The surface covered by the binder comprised several strands and the neighbouring loops of a META domain-containing protein from Runella. The binder, a 77-residue miniprotein, lay against it with two helices.

Target sequence: MMQTMKIQGLIFALLIGVLGCKKKDVSTQMDRAWIMKQAVHIPQGGGGRTKVYERGQAGNLFNYDGFLLDLSNQNALQFTDIGQGGDRFDFTGKWRVDQNVRLVLFELNPEPTCSEGVDCAKEGIQFFIDKISDTELKINRLYVSDKTGNTVNEYTLIPK

Starting binder sequence: SILKEIKNDLKEIEKILSRRIDQVFAESEAASASGEATEESKEEVADELTFLFKLLLATIDLKLIVLFLIKIEEENQ

The two are predicted to dock like this:
């Protein structure tokens, strides 16, 4: 019927849009330097999800101004992680994206430490890629961070 | 206590999810190496991994909440 053809046409147009524009390779969208816009921690001690940093605001609980995830060269990663008390952890290494879903920082120098039961020297530092666009990268740290008190960390990053 | 039993169950669920994630990645790599991967199958893998990772992160979040509740319970004794 004509109504069915219009609905099928709309569905077909949506499918063609998805297939014809194939999801942009996440690696090519991530291929730049990123800085922290917002950080959320979920601490083991309760209180739920806490925004610990917003760029440009005073009174942040964590100073992520120095956080850097420089992915502009897959073989020359620069990663500056931030911990409690403003502790700075600088790494060089490599990065890859697995299945457009997982960002892995690997072959890190110096060797990273991770929470109990995780061998970051072997596994690298891993993130779930929640959202990526030309202006924003949202990632979730896949292991609790021992640098921030074993919190689950959610990062919203913007281009440097 | 019931909270400690829930914590242990969440730890086990976390392990199961981690193993399934590893298995899906391993199966995807094998399919790609043998030339059996299609664009449709790659998209299905990405969707499954997205679901599994979101579920893993939620499980960890819940485990942290339960650990907090256990601390409160012990402090009230």
């Amino acid at each position: 019927m004509m109504q069915t053809m219009k609905i099928q046409g709309l569905i077909f147009a949506l499918l063609i849009g998805v297939l014809g524009c194939k999801k942009k390779d996440v690696s090519t969208q991530m291929d730049r330097a990123w800085i922290m816009k917002q950080a959320v921690h979920i601490p083991q001690g309760g209180g739920g999800r806490t925004k610990v940093y917003e760029r440009g605001q005073a009174g942040n609980l964590f100073n992520y101004d120095g956080f850097l995830l420089d992915l502009s060269n897959q073989n020359a990663l620069q990663f500056t992680d931030i911990g409690q008390g403003g502790d700075r952890f600088d790494f060089t290494g490599k990065w890859r994206v697995d299945q457009n879903v997982r960002l892995v920082l690997f072959e890190l120098n110096p060797e990273p430490t991770c929470s109990e039961g995780v061998d970051c020297a072997k596994e690298g530092i891993q993130f779930f890629i929640d959202k990526i666009s030309d202006t924003e990268l949202k990632i979730n740290r896949l292991y609790v961070s021992d640098k921030t008190g074993n919190t689950v960390n959610e990062y919203t990053l913007i281009p440097k | 206590s019931i909270l400690k039993e829930i914590k242990n169950d969440l730890k086990e669920i976390e392990k199961i999810l981690s193993r399934r994630i590893d298995q899906v990645f391993a199966e995807s790599e094998a399919a790609s190496a043998s030339g059996e991967a299609t664009e449709e199958s790659k998209e299905e893998v990405a969707d499954e991994l997205t679901f599994l990772f979101k579920l893993l992160l939620a499980t960890i979040d819940l485990k942290l909440i339960v650990l907090f509740l256990i601390k409160i319970e012990e402090e009230n004794q």

At the outset, the binder's first helix met target D98, Q99 and R102, while its second ran from target Q99 across V101, F128 and L142 to I42 and the glycine-rich loop beyond. Nothing was measured experimentally; all structures and binding effects were computational predictions. Each variant was made from the best design so far, termed the template.

## Variant 1: D61E, F68G

With D61E and F68G in place, the binder was predicted to far outperform the starting design. On the second helix, D61 had packed against target I42; the longer glutamate also reached target R49 and formed a salt bridge, despite lying near the like-charged target E154. G68 gave up most of the phenylalanine's contact with target G45 and G46. Either the new charge pair or the reduced bulk may have helped, and both mutations entered the template.

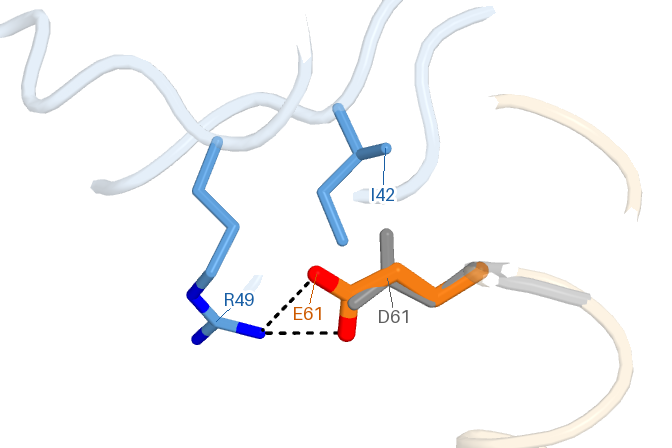
D61E beside target I42 and R49, with the old side chain gray, the new one orange and target residues blue. Here and below, any dashes link polar atoms that lie close in one sampled model; the text counts only contacts that most of the models share.

## Variant 2: S28T, L62N

Carrying S28T and L62N, the binder formed a far weaker predicted interaction than the template and was set aside. S28 had donated or accepted a hydrogen bond at target Q99, whereas L62 had only grazed target L10. No reliable complex was obtained, leaving the cause unresolved.

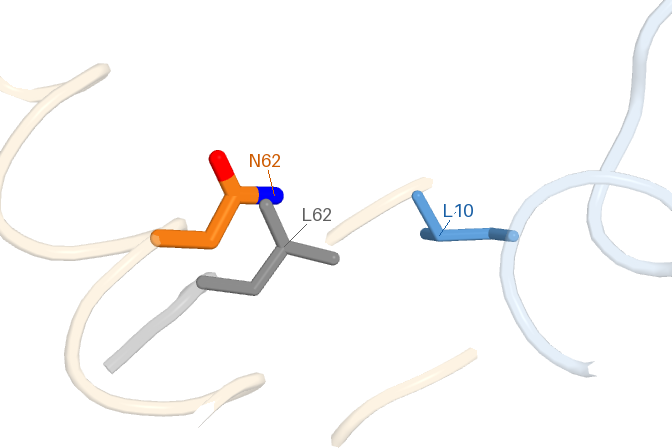
L62N with target L10, the variant overlaid on the template's pose.

## Variant 3: D9W, L49M, L64W

Once D9W, L49M and L64W were in the sequence, predicted affinity was much lower, and the template stood. D9 had made no steady contact, but L49 had rested on target Q99 and V101, and L64 on target I42, Q44 and V152. Tryptophan may have crowded the latter site, although the binder could not be placed with confidence.

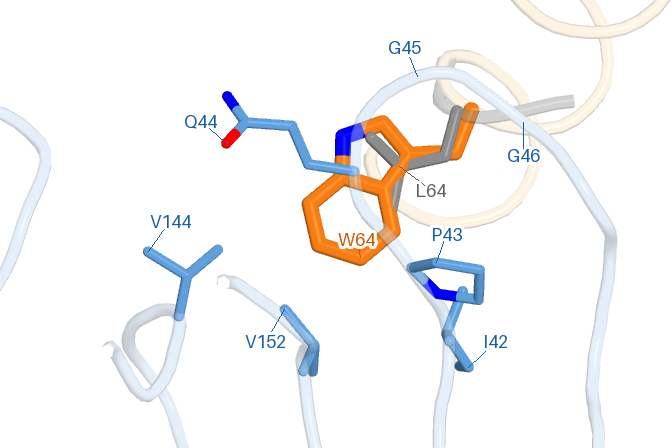
L64W among target I42, P43, Q44 and V152.

## Variant 4: F25M

Bearing F25M, the binder was expected to bind less readily, and the mutation was dropped. Methionine on the first helix still met target D98, Q99 and R102, but binder V45 lost its contact with Q99. A flat, rigid ring probably supported this end of the interface better than a flexible chain.

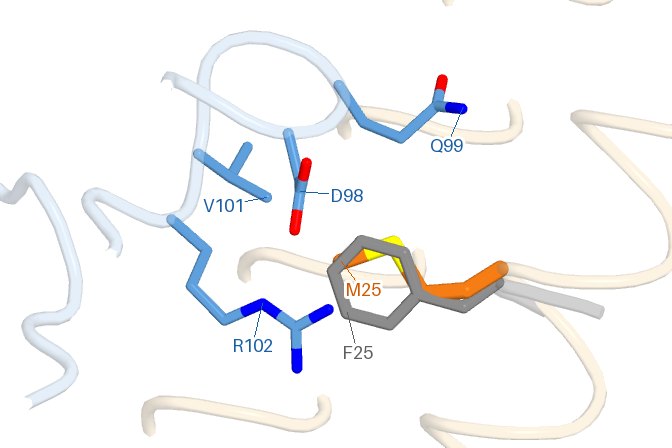
F25M against target D98, Q99, V101 and R102.

## Variant 5: D9W, F25N, V45K

For D9W, F25N and V45K, predicted binding deteriorated sharply, and none was kept. The pose was uncertain. Since D9 had lain outside the interface, a plausible cause was the polar replacement of F25 and V45, both of which had packed against target Q99.

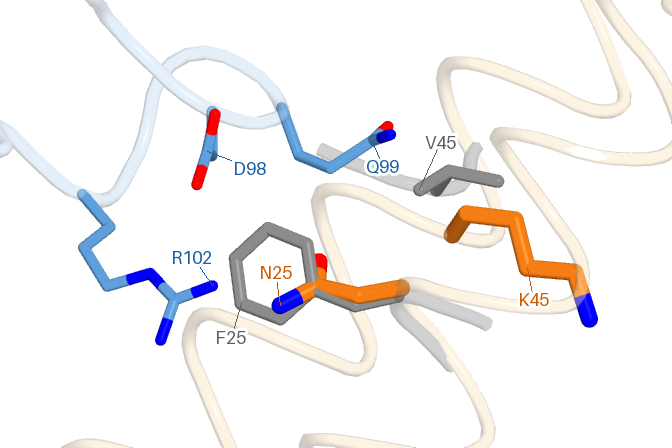
F25N and V45K near target D98, Q99 and R102.

## Variant 6: S28A, S32E, V45T

With S28A, S32E and V45T in place, the binder outperformed the template in the prediction. The pose shifted, and A28 packed against target Q99 where serine had formed a hydrogen bond. E32 now hydrogen-bonded to that glutamine from a previously unengaged position, presumably through its longer reach, while T45 preserved valine's contact with it. All three were carried forward, their separate contributions unknown.

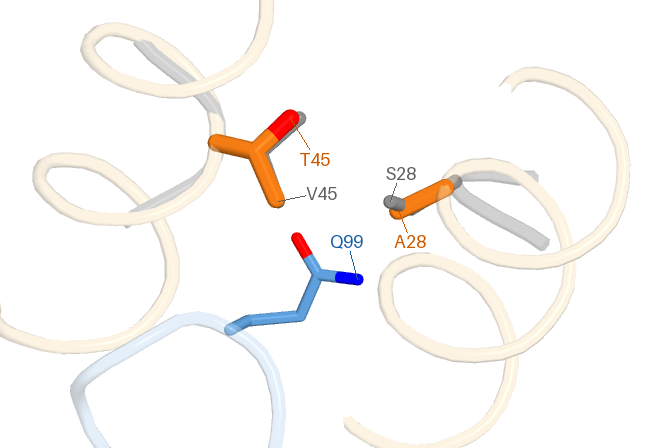
S28A and V45T around target Q99.

## Variant 7: F25W, E32V, F53L

Carrying F25W, E32V and F53L, the binder had a much weaker computed interaction than the template, which was retained. No dependable pose emerged. Valine could not reproduce the hydrogen bond from E32 to target Q99, and resizing both phenylalanines may have disturbed their packing around target V101.

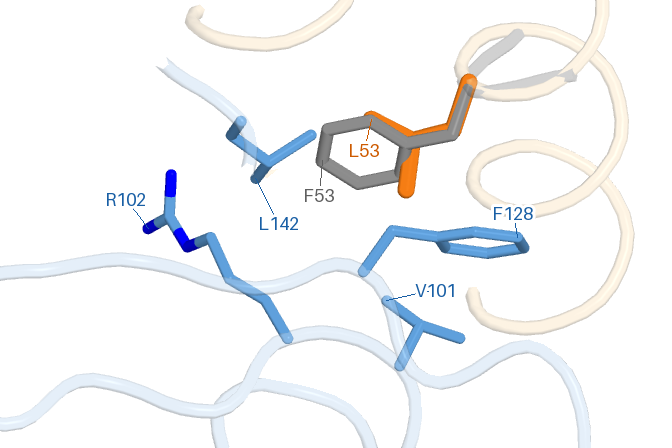
F53L with target V101, R102, F128 and L142, overlaid on the template's pose.

## Variant 8: E43D, E61H

Once E43D and E61H were introduced, expected affinity was lower, and both were discarded. The shorter D43 lost a salt bridge to target K23, while H61 kept target I42 but lost the bridge to target R49. Removing these charge pairs was the likely cost, though their shares could not be separated.

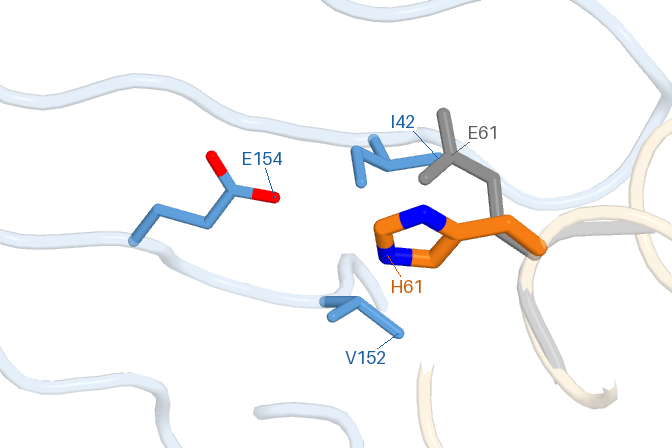
E61H near target I42, V152 and E154.

## Variant 9: F25I, F53Y, L67F

Modified by F25I, F53Y and L67F, the binder was predicted to bind less readily, so the template stayed. Of the four target residues touched by F25, isoleucine retained only Q99. Y53 kept the phenylalanine's partners, and F67 packed against target Q44, which leucine had merely brushed. Lost coverage at position 25, or a hydroxyl in nonpolar surroundings at 53, may have outweighed that added contact.

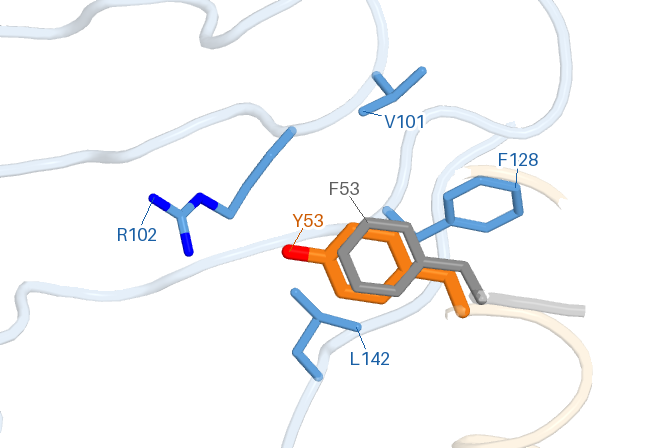
F53Y against target V101, R102, F128 and L142.

## Variant 10: T45V

For the reversion T45V, predicted binding held about steady, and T45 remained. These similarly shaped side chains both packed against target Q99. The hydroxyl thus appeared dispensable, suggesting that the gain in variant 6 came from S28A, S32E or both.

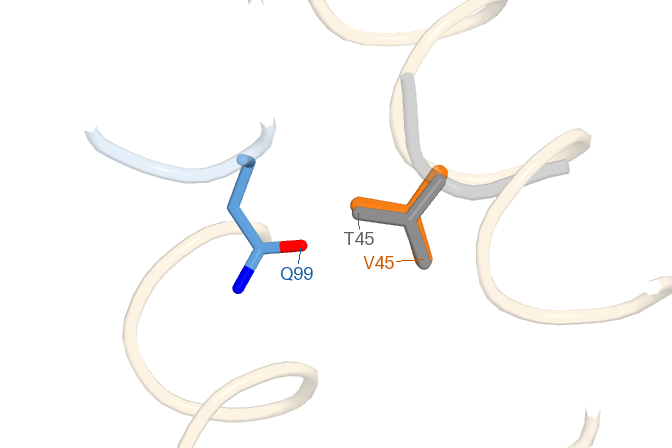
T45V beside target Q99.

## Variant 11: F25W, A28Y, E61I

With F25W, A28Y and E61I in place, the modelled binder fell far short of the template and was not pursued. Its placement was unreliable. Two larger rings may have overfilled the space around target Q99, and isoleucine could not replace the salt bridge from E61 to target R49.

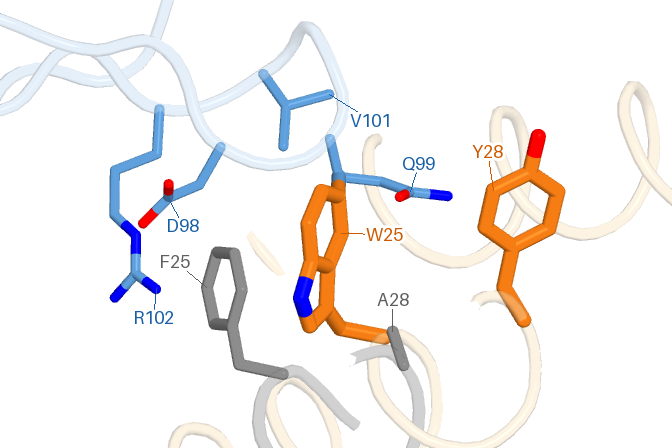
F25W and A28Y near target D98, Q99, V101 and R102.

## Variant 12: F53W

Carrying F53W alone, the binder formed a far weaker predicted interaction, and phenylalanine was kept. Tryptophan, midway along the second helix, still touched target F128 and L142 but lost V101, while binder K54 and L57 both lost target F128. The larger ring apparently fitted this hydrophobic patch poorly and held its neighbours away.

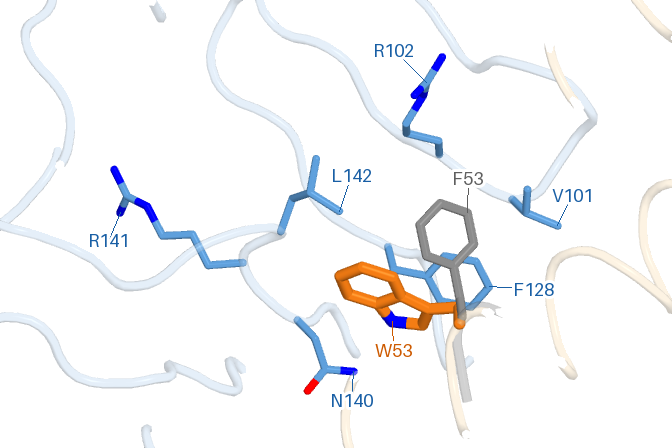
F53W among target V101, F128, N140 and L142.

## Variant 13: E43K, L49A, L57D

Once E43K, L49A and L57D were present, computed affinity was much lower, and the template was unchanged. No trustworthy pose was found, but each mutation had a plausible cost. K43 reversed the charge facing target K23, A49 shortened a side chain that had met target Q99 and V101, and D57 put a charge where leucine had covered target F128 and N140.

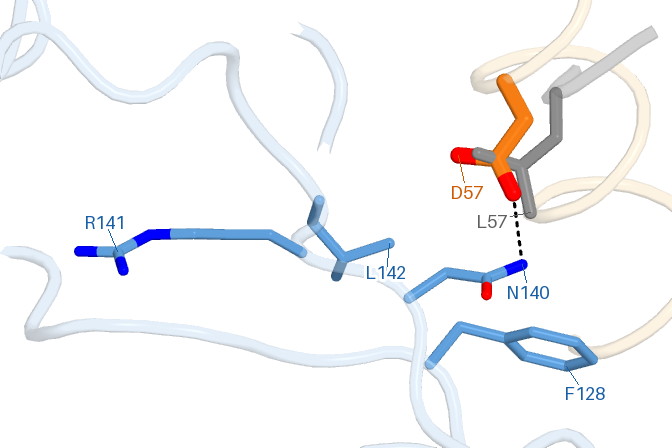
L57D near target F128, N140, R141 and L142.

## Variant 14: L64S

Bearing L64S, the binder was expected to bind more readily and became the template. Leucine had packed against target I42, Q44 and V152. In a shifted pose, serine hydrogen-bonded to the backbone of target P43, G47 and G48, with a further main-chain bond to G47. Binder I60 gained target V152 and binder K71 bonded to the backbone of target G45, although E61 left target I42. A small polar residue probably let the helix approach the exposed backbone of this glycine-rich loop.

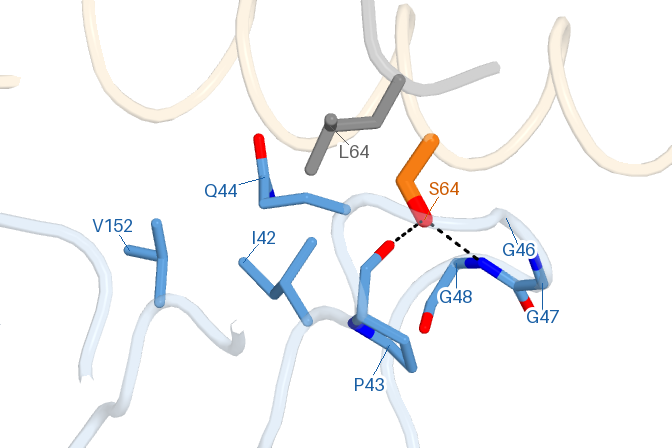
L64S beside target I42, P43, Q44, G47 and G48.

## Variant 15: F25Q, L57V, I60M

For F25Q, L57V and I60M, predicted binding deteriorated greatly, and the set was rejected. Q25 retained only target R102, V57 lost target F128, and binder E32 and T45 both left target Q99. New contacts, including M60 with target Q44 and a salt bridge from binder E29 to target R102, seemingly could not compensate.

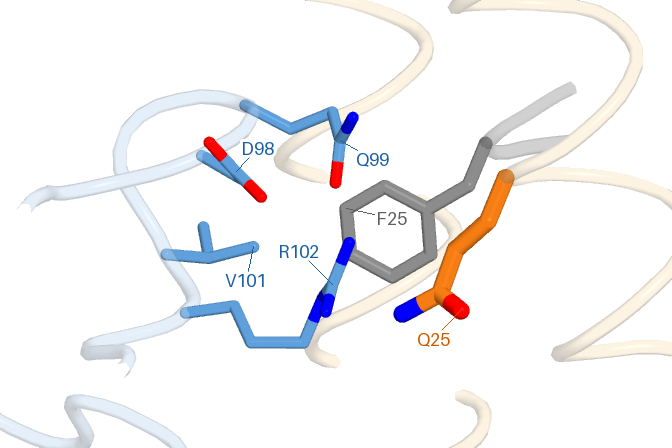
F25Q with target D98, Q99, V101 and R102.

## Variant 16: S64A, I65M

With S64A and I65M in place, the binder roughly matched the template in predicted binding, and neither was adopted. A64 exchanged serine's hydrogen bonds for packing against target Q44, and M65 lost a marginal contact with target G48. Small size at position 64 may therefore have mattered more than the hydroxyl, although alanine was not tested alone.

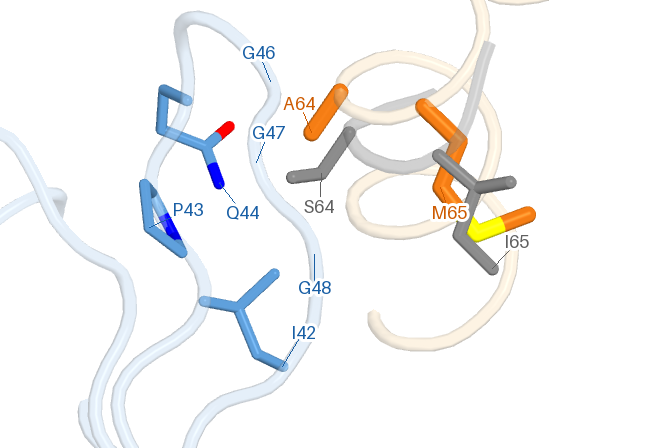
S64A and I65M beside target P43, Q44, G47 and G48.

## Variant 17: L49E

Carrying L49E, the binder had a far weaker modelled interaction, and leucine stayed. Glutamate kept target V101 but lost Q99, as did binder E32 and T45, while binder K54 lost its packing against target F128. A carboxylate, costly to shield from water, probably unsettled the surrounding interface.

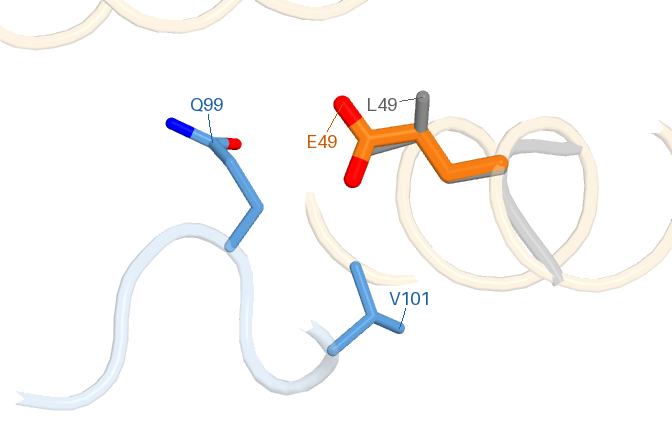
L49E next to target Q99 and V101.

## Variant 18: L57E

Once L57E was in the sequence, predicted affinity was lower, and the mutation was not retained. Glutamate preserved leucine's contacts with target F128 and N140 and added a hydrogen bond to the latter. However, it lay near target D130 and E154, whose repulsion likely outweighed that bond.

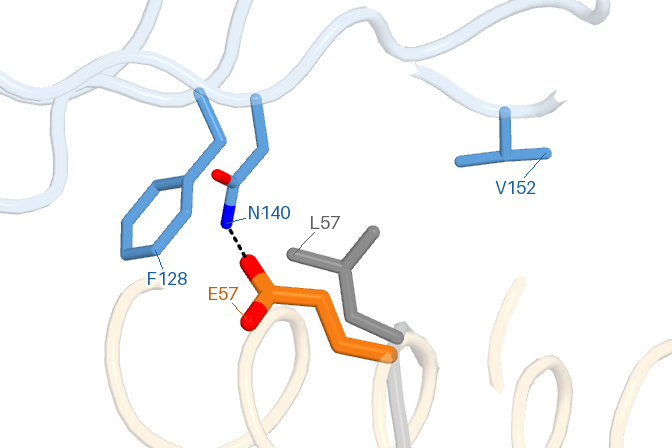
L57E near target F128, N140 and V152.

## The final design and the target's preferences

The best design was variant 14, which combined S28A, S32E, V45T, D61E, L64S and F68G. It was predicted to bind far better than the start, with a confidently modelled interface.

Final binder sequence: SILKEIKNDLKEIEKILSRRIDQVFAEAEAAEASGEATEESKEETADELTFLFKLLLATIELKSIVLGLIKIEEENQ

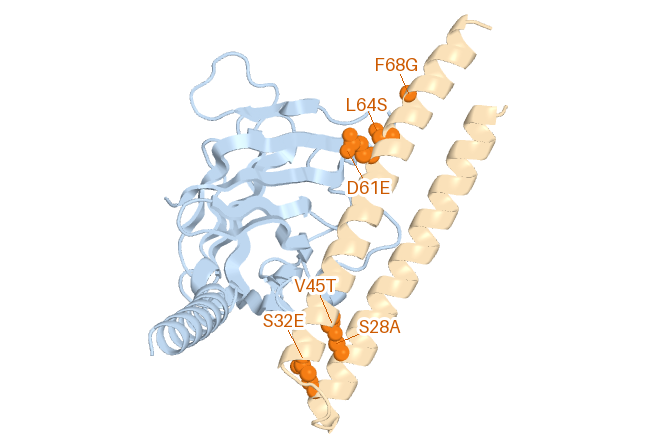
The final complex, with the target pale blue, the binder pale orange and side chains that differ from the start as orange spheres.

The predictions favored a hydrophobic binder face of closely matched size: F25 over target D98, Q99, V101 and R102; L49 against target Q99 and V101; F53 on target V101, F128 and L142; and L57 against target F128 and N140. Around target Q99, they preferred binder A28 together with E32, and accepted threonine or valine at 45. Near the glycine-rich loop, they favored E61 paired with target R49, introduced alongside G68, and a small residue such as serine or alanine at 64. The changes most clearly disfavored, because each was tested alone, were flexible methionine at 25, bulky tryptophan at 53 and a negative charge at 49 or 57.